Target, an ArsR family transcriptional regulator from Bacilli: MTLEQKNDLQRVKIFNALADEKRINIIRILSQQENCPRCTDIGRSLGISKSNGSYHLKILSDAQLVTIKREGVTKYVSLNTEMFKQYLPGFLATL

Starting design, a 63-residue minibinder: SAAEIKIQVKVLKKLAKGLLEGKPRKARAEVLDIFAEARKKNNILPDAEAKMLKFFNELMGVN

Folding the sequences together gives this model.
């Protein structure tokens, strides 16, 4: 598998992770904040269940677009801006 | 807007399919059709379209 083919597969994974209205809104929320919000705060902002929120965040995390960090009983979410700069230059500006 | 987010979702799906199938020219044509249809239906504001097109053109030029 060539390096170009590996990059294309990574791009496909990223595009599929972003090809959902709720996941785009998660990225928008994260791009507008300096802080790392709690996973539950994101679910509340979108009006979705805790389990549905976790499902969407898992997809984004698996594509390396967000990082989920557990501190005690609380999970925090941060945007992986380097992945957007590398694979999707200019995408965050569309939000 | 919700309509513009739906347009972005459609674009991302076409790009993923085009890369997976090795047909980037077909994907490009389909994406441009999505933007043309959105303009015709007034489903996208000019400023939002300009940002999305800038993103799309830069993405196609990066490779």
């Amino acid at each position: 598998m060539t390096l170009e083919q590996k990059n294309d597969l990574q791009r496909v994974k990223i595009f599929n992770a972003l090809a959902d209205e709720k996941r785009i809104n998660i990225i928008r929320i994260l791009s507008q904040q300096e802080n790392c919000p709690r996973c539950t705060d994101i679910g509340r902002s979108l009006g979705i269940s805790k389990s549905n929120g976790s499902y969407h965040l898992k997809i984004l995390s698996d594509a390396q677009l967000v990082t989920i960090k557990r501190e005690g009983v609380t999970k925090y979410v941060s945007l992986n801006t380097e992945m957007f700069k590398q694979y999707l230059p200019g995408f965050l500006a569309t939000l | 807007s919700a309509a513009e987010i739906k347009i972005q979702v459609k674009v991302l799906k076409k790009l993923a399919k085009g890369l997976l199938e090795g047909k980037p020219r077909k994907a490009r044509a389909e994406v441009l059709d999505i933007f043309a249809e959105a303009r015709k239906k007034n489903n996208i504001l000019p400023d939002a379209e300009a940002k999305m097109l800038k993103f799309f053109n830069e993405l196609m030029g990066v490779n």

The site brings together two stretches of the target. One runs from R11 to R28, with hydrophobic F15, L18, A19 and I24 among charged and polar neighbours. The other, Y87 to T94, lies near the C terminus. The binder lays helix 1 mainly along the first stretch, while helix 3 covers the second and reaches across to target F15. All structures and binding outcomes here are computed, not measured. Each variant is made from, and compared with, the best design so far, called the incumbent.

The first variant is L59T, in binder helix 3, where the leucine rests against target F15. It is neither a better nor a poorer predicted binder, so the starting design stays. The threonine still touches F15, and binder L12 picks up target F91. In this background, a smaller, more polar side chain seems to serve about as well as leucine.

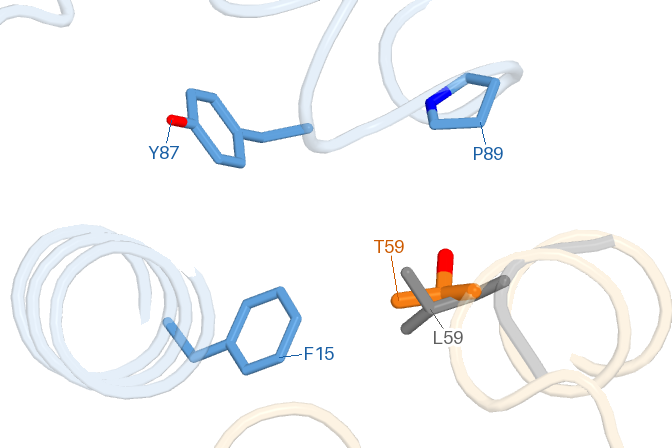
L59T beside target F15, Y87 and P89, with the old side chain in gray, the new one in orange and target residues in blue. Only one of the repeated predictions is pictured each time, with dashes for its possible hydrogen bonds; some don't hold up in repeat predictions, and the text doesn't count them.

I5T changes a helix 1 isoleucine that lies against target E21 and I24. The result is a better predicted binder and becomes the incumbent. Threonine keeps those contacts and adds a hydrogen bond to target R28, while binder L12 gains target F91. Threonine is branched like isoleucine but carries a hydroxyl, which probably suits a spot where a hydrophobic residue sits between charged ones.

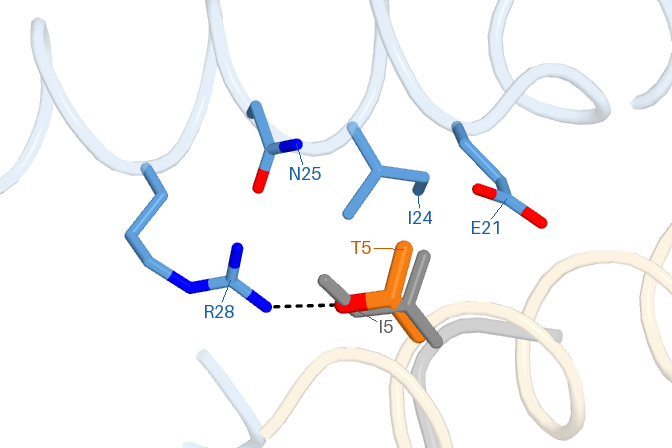
I5T with target E21, I24, N25 and R28.

With T5 in place, L59K puts a lysine where the binder's leucine meets target F15. This makes a poorer predicted binder, and the leucine stays. The lysine hydrogen bonds to the backbone of target Y87, but it gives up F15 and brings its positive charge close to target R11. Repulsion and lost packing likely cost more than the new bond returns.

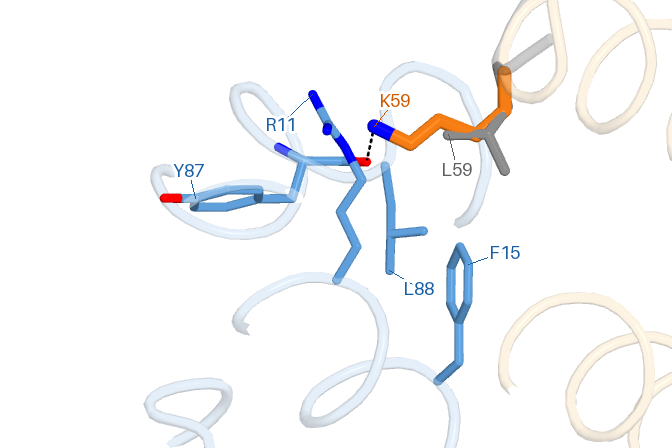
L59K with target R11, F15, Y87 and L88.

A16I enlarges a helix 1 alanine that sits against target F15. The variant is a poorer predicted binder and is set aside. Isoleucine touches target N16 as well as F15, while binder L19 loses target R11. There may be room here only for something small, so that a branched side chain nudges the next helical turn out of place.

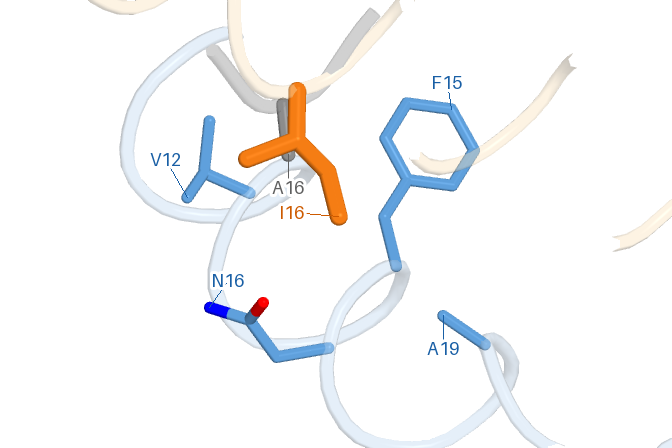
A16I with target V12, F15, N16 and A19.

L12I/L19V alters two helix 1 leucines. Binder L12 contacts target F15, L18, A19 and F91, and binder L19 contacts target D8, R11 and V12. Predicted binding is about the same, and the pair is not kept. I12 adds target I24, V19 lets go of R11, and binder Q8 gains hydrogen bonds to target R28 and the T94 backbone. Both edits could be neutral, or their effects could cancel.

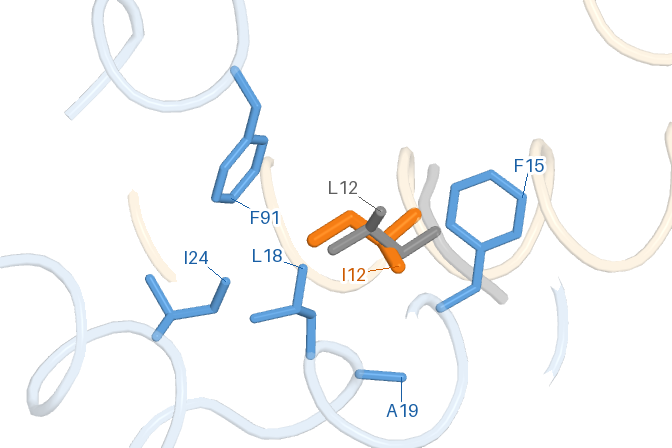
L12I with target F15, L18, A19, I24 and F91.

V9W/F55Y edits both contact helices. Binder V9 in helix 1 lies over target A19, D20 and E21, and binder F55 in helix 3 over target L88, G90 and F91. The pair gives a far poorer predicted binder and is dropped. The complex cannot be modelled reliably, so there are no new contacts to interpret. Tryptophan may be too large for the valine's space, but this variant alone cannot assign the loss to either edit.

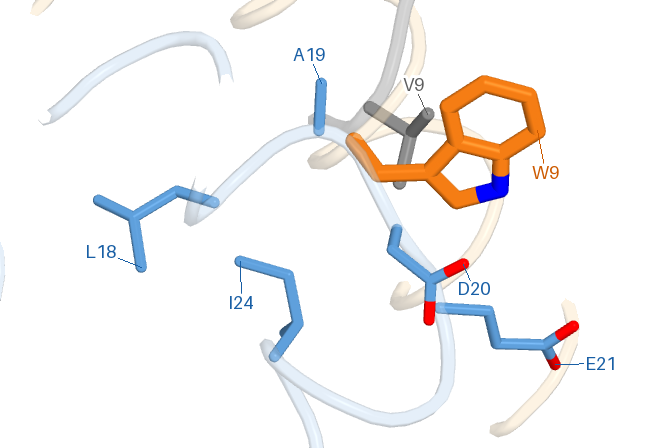
V9W with target L18, A19, D20, E21 and I24.

M52R replaces a helix 3 methionine that leans on target T94. It comes out a poorer predicted binder, so methionine is retained. Arginine still touches T94 and adds a hydrogen bond to its backbone, while binder L12 loses target F91. The contacts do not clearly explain the result, though partly burying a charge could cost more than the bond is worth.

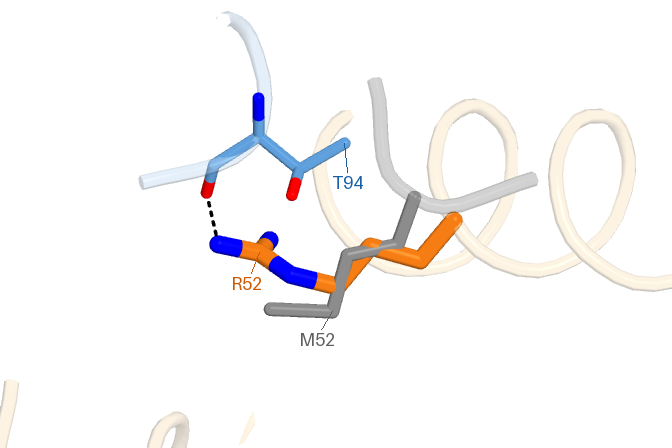
M52R with target T94.

L20A shortens a helix 1 leucine that only grazes target V12. As a predicted binder it is level with the incumbent, which stays. The alanine settles against V12, binder L19 loses target R11 and V12, and binder L59 gains R11. Contacts seem to shift around this end of the site without a net benefit.

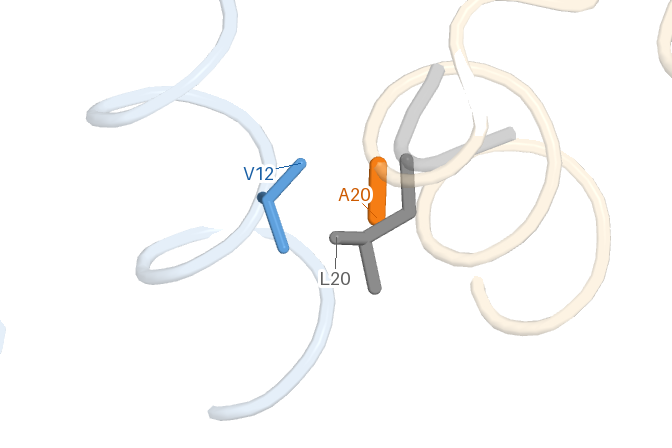
L20A with target V12.

T5Y swaps out the binder threonine that touches target E21 and I24 and hydrogen bonds to R28. The outcome is a far poorer predicted binder, and T5 remains. Tyrosine also hydrogen bonds to R28, and it lies against I24, N25 and R28, but the E21 contact is gone and binder L12 loses target F91. A bond to R28 is evidently not sufficient. Taken together, isoleucine, threonine and tyrosine suggest that the hydroxyl helps when it comes on a compact side chain that lets the helix sit close.

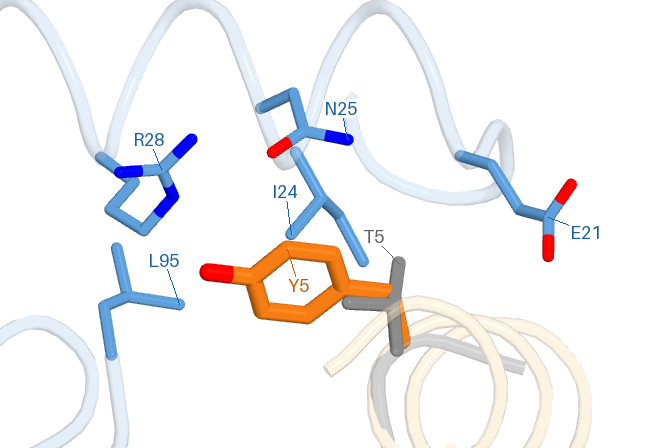
T5Y with target E21, I24, N25, R28 and L95.

L12Y introduces an aromatic ring where the binder's leucine meets target F15, L18, A19 and F91. Predicted binding hardly moves, and the edit is not carried forward. Tyrosine keeps all of these partners and reaches target I24 too. This hydrophobic patch appears to have room for a ring without rewarding it.

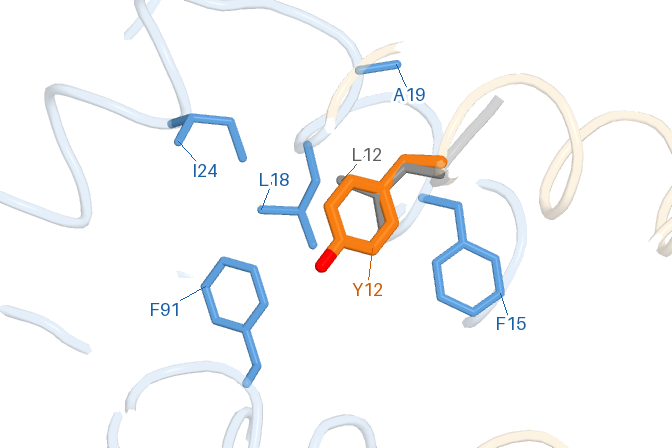
L12Y with target F15, L18, A19, I24 and F91.

E58L removes a charge from helix 3, where the glutamate makes only glancing contact with target P89. The variant is a comparable predicted binder, leaving the incumbent in place. Leucine does make fuller contact with P89, but the spot is probably too peripheral for that to matter much.

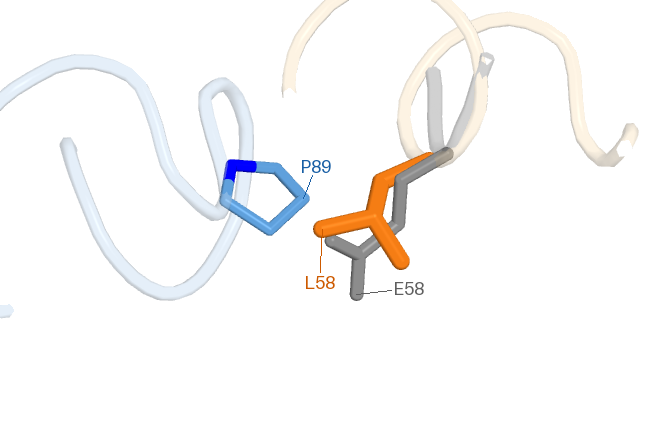
E58L with target P89.

L15M/L19V changes two helix 1 residues: L15, which touches target F15, and L19, which touches target D8, R11 and V12. Together they make a better predicted binder, and the incumbent is now I5T/L15M/L19V. M15 stays on F15, V19 keeps D8 and V12 but not R11, and binder Q8 gains target F91. Flexible methionine may fit the aromatic ring better, and the shorter valine may ease crowding near R11. L19V brought no predicted gain alongside L12I, but neither of the present edits is tested alone, so the credit belongs to the pair.

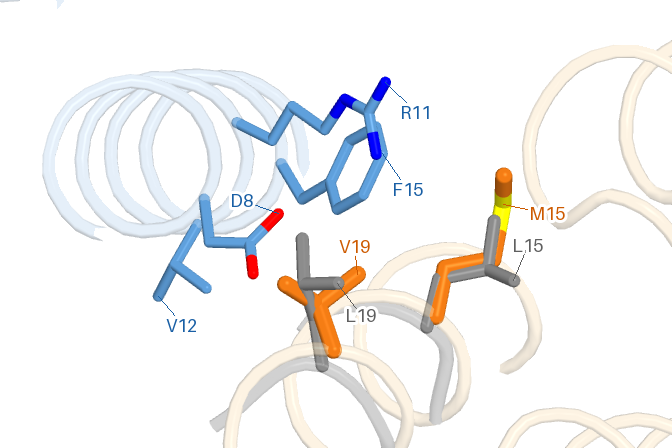
L15M/L19V with target D8, R11, V12 and F15.

L59T is tried on this incumbent, in which binder L59 contacts target F15, L88 and P89. Here it yields a far better predicted binder and is carried forward. Threonine keeps only F15 from that set, and its backbone forms a hydrogen bond with target R11. Elsewhere, binder Q8 gains target I24, binder F55 gains target G90 and binder M60 gains target F15, while binder L12 loses target F91.

The same edit made no predicted difference in the starting design, so its value appears to depend on the edits adopted since. One possibility is that, with binder V19 clear of target R11, a small neutral residue at 59 lets helix 3 settle toward that arginine. This would also fit the poorer result with lysine, which is long and positive.

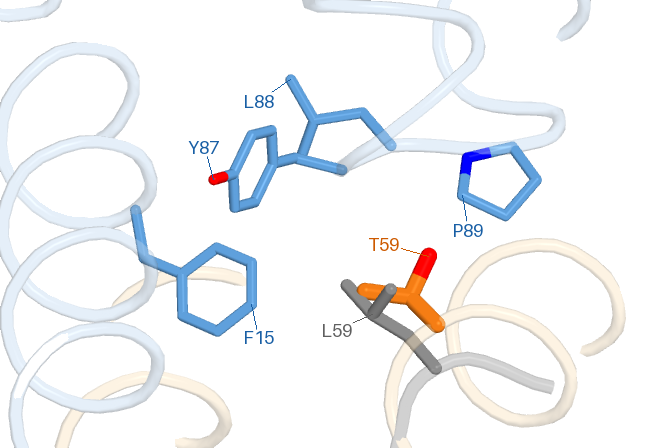
L59T with target F15, Y87, L88 and P89.

F55Y, now as a single edit, adds a hydroxyl to the binder ring that covers target L88, G90 and F91. It is an equivalent predicted binder, and phenylalanine stays. Tyrosine holds those contacts and adds target T94, and binder T59 gains target L88. In exchange, binder M52 loses T94 and binder M60 loses target F15. This tolerance points to V9W as the likelier problem in V9W/F55Y, although the backgrounds differ.

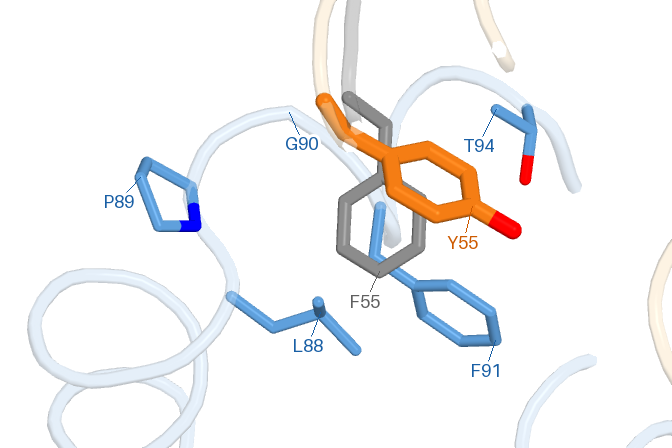
F55Y with target L88, P89, G90, F91 and T94.

L12F replaces the binder leucine that now touches target F15, L18 and A19. There is no real change in predicted binding, so the incumbent holds. Phenylalanine extends to target I24 and F91, but binder Q8 loses those same residues and binder F55 loses target G90. The ring seems mostly to take over surface that a neighbour already covered.

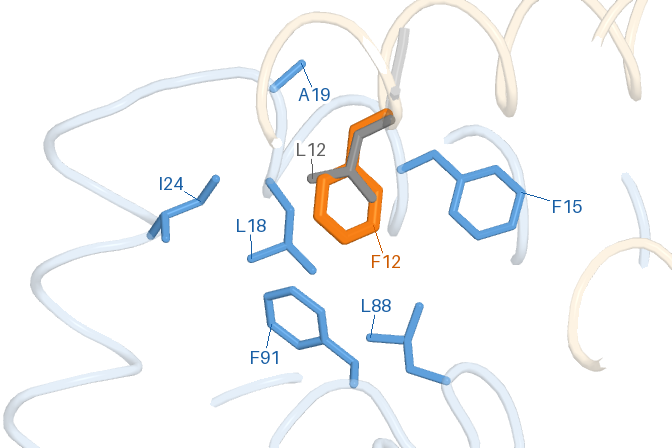
L12F with target F15, L18, A19, I24, L88 and F91.

K13M exchanges a helix 1 lysine resting on target A19 for an uncharged chain of similar length. The variant is no better or poorer a predicted binder and is not adopted. Methionine only brushes A19, and binder L12 regains target F91. Neither the lysine's charge nor its contact looks essential.

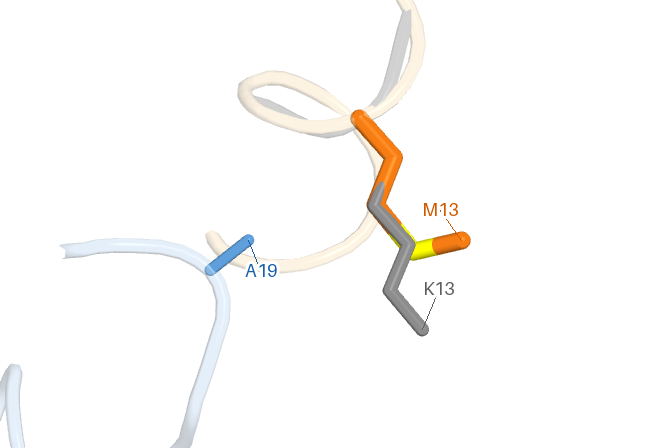
K13M with target A19.

The best design overall is I5T/L15M/L19V/L59T, a far better predicted binder than the start, with a confidently modelled interface: SAAETKIQVKVLKKMAKGVLEGKPRKARAEVLDIFAEARKKNNILPDAEAKMLKFFNETMGVN

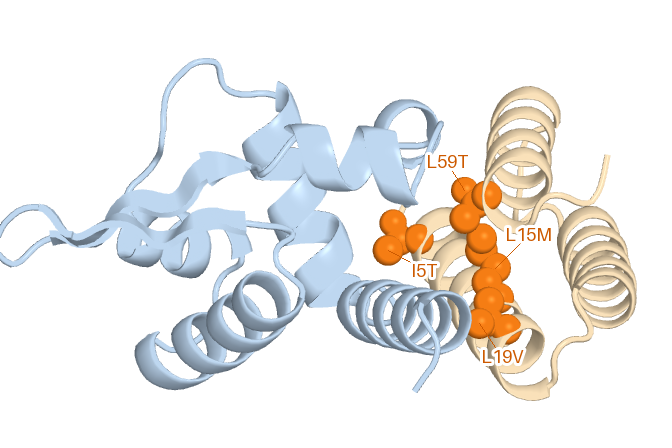
The whole final complex, with the target in pale blue, the binder in pale orange and the side chains changed by I5T/L15M/L19V/L59T as orange spheres.

Against this target, the predictions favor a hydrophobic centre with hydrogen bonds around its rim. Binder L12, M15, A16, V19, T59 and M60 surround target F15. Binder V9 covers target A19 to E21, binder F55 covers target L88, G90 and F91, and binder Q8, K51 and M52 meet target T94. The preferred side chains are a compact hydroxyl-bearing threonine at 5 to reach target R28, methionine at 15 paired with valine at 19, and, in that setting, threonine at 59 with its backbone bonded to target R11.

Binder position 12 accepts aliphatic or aromatic residues and 55 takes phenylalanine or tyrosine, while the edits tried at 13, 20 and 58 make little predicted difference. The predictions disfavor bulk at 5, at 16 and probably at 9, along with arginine at 52 and lysine at 59. Several of those edits add a contact or hydrogen bond and still give a poorer predicted binder, so a side chain's size and charge need to suit its surroundings before an extra interaction can be expected to help.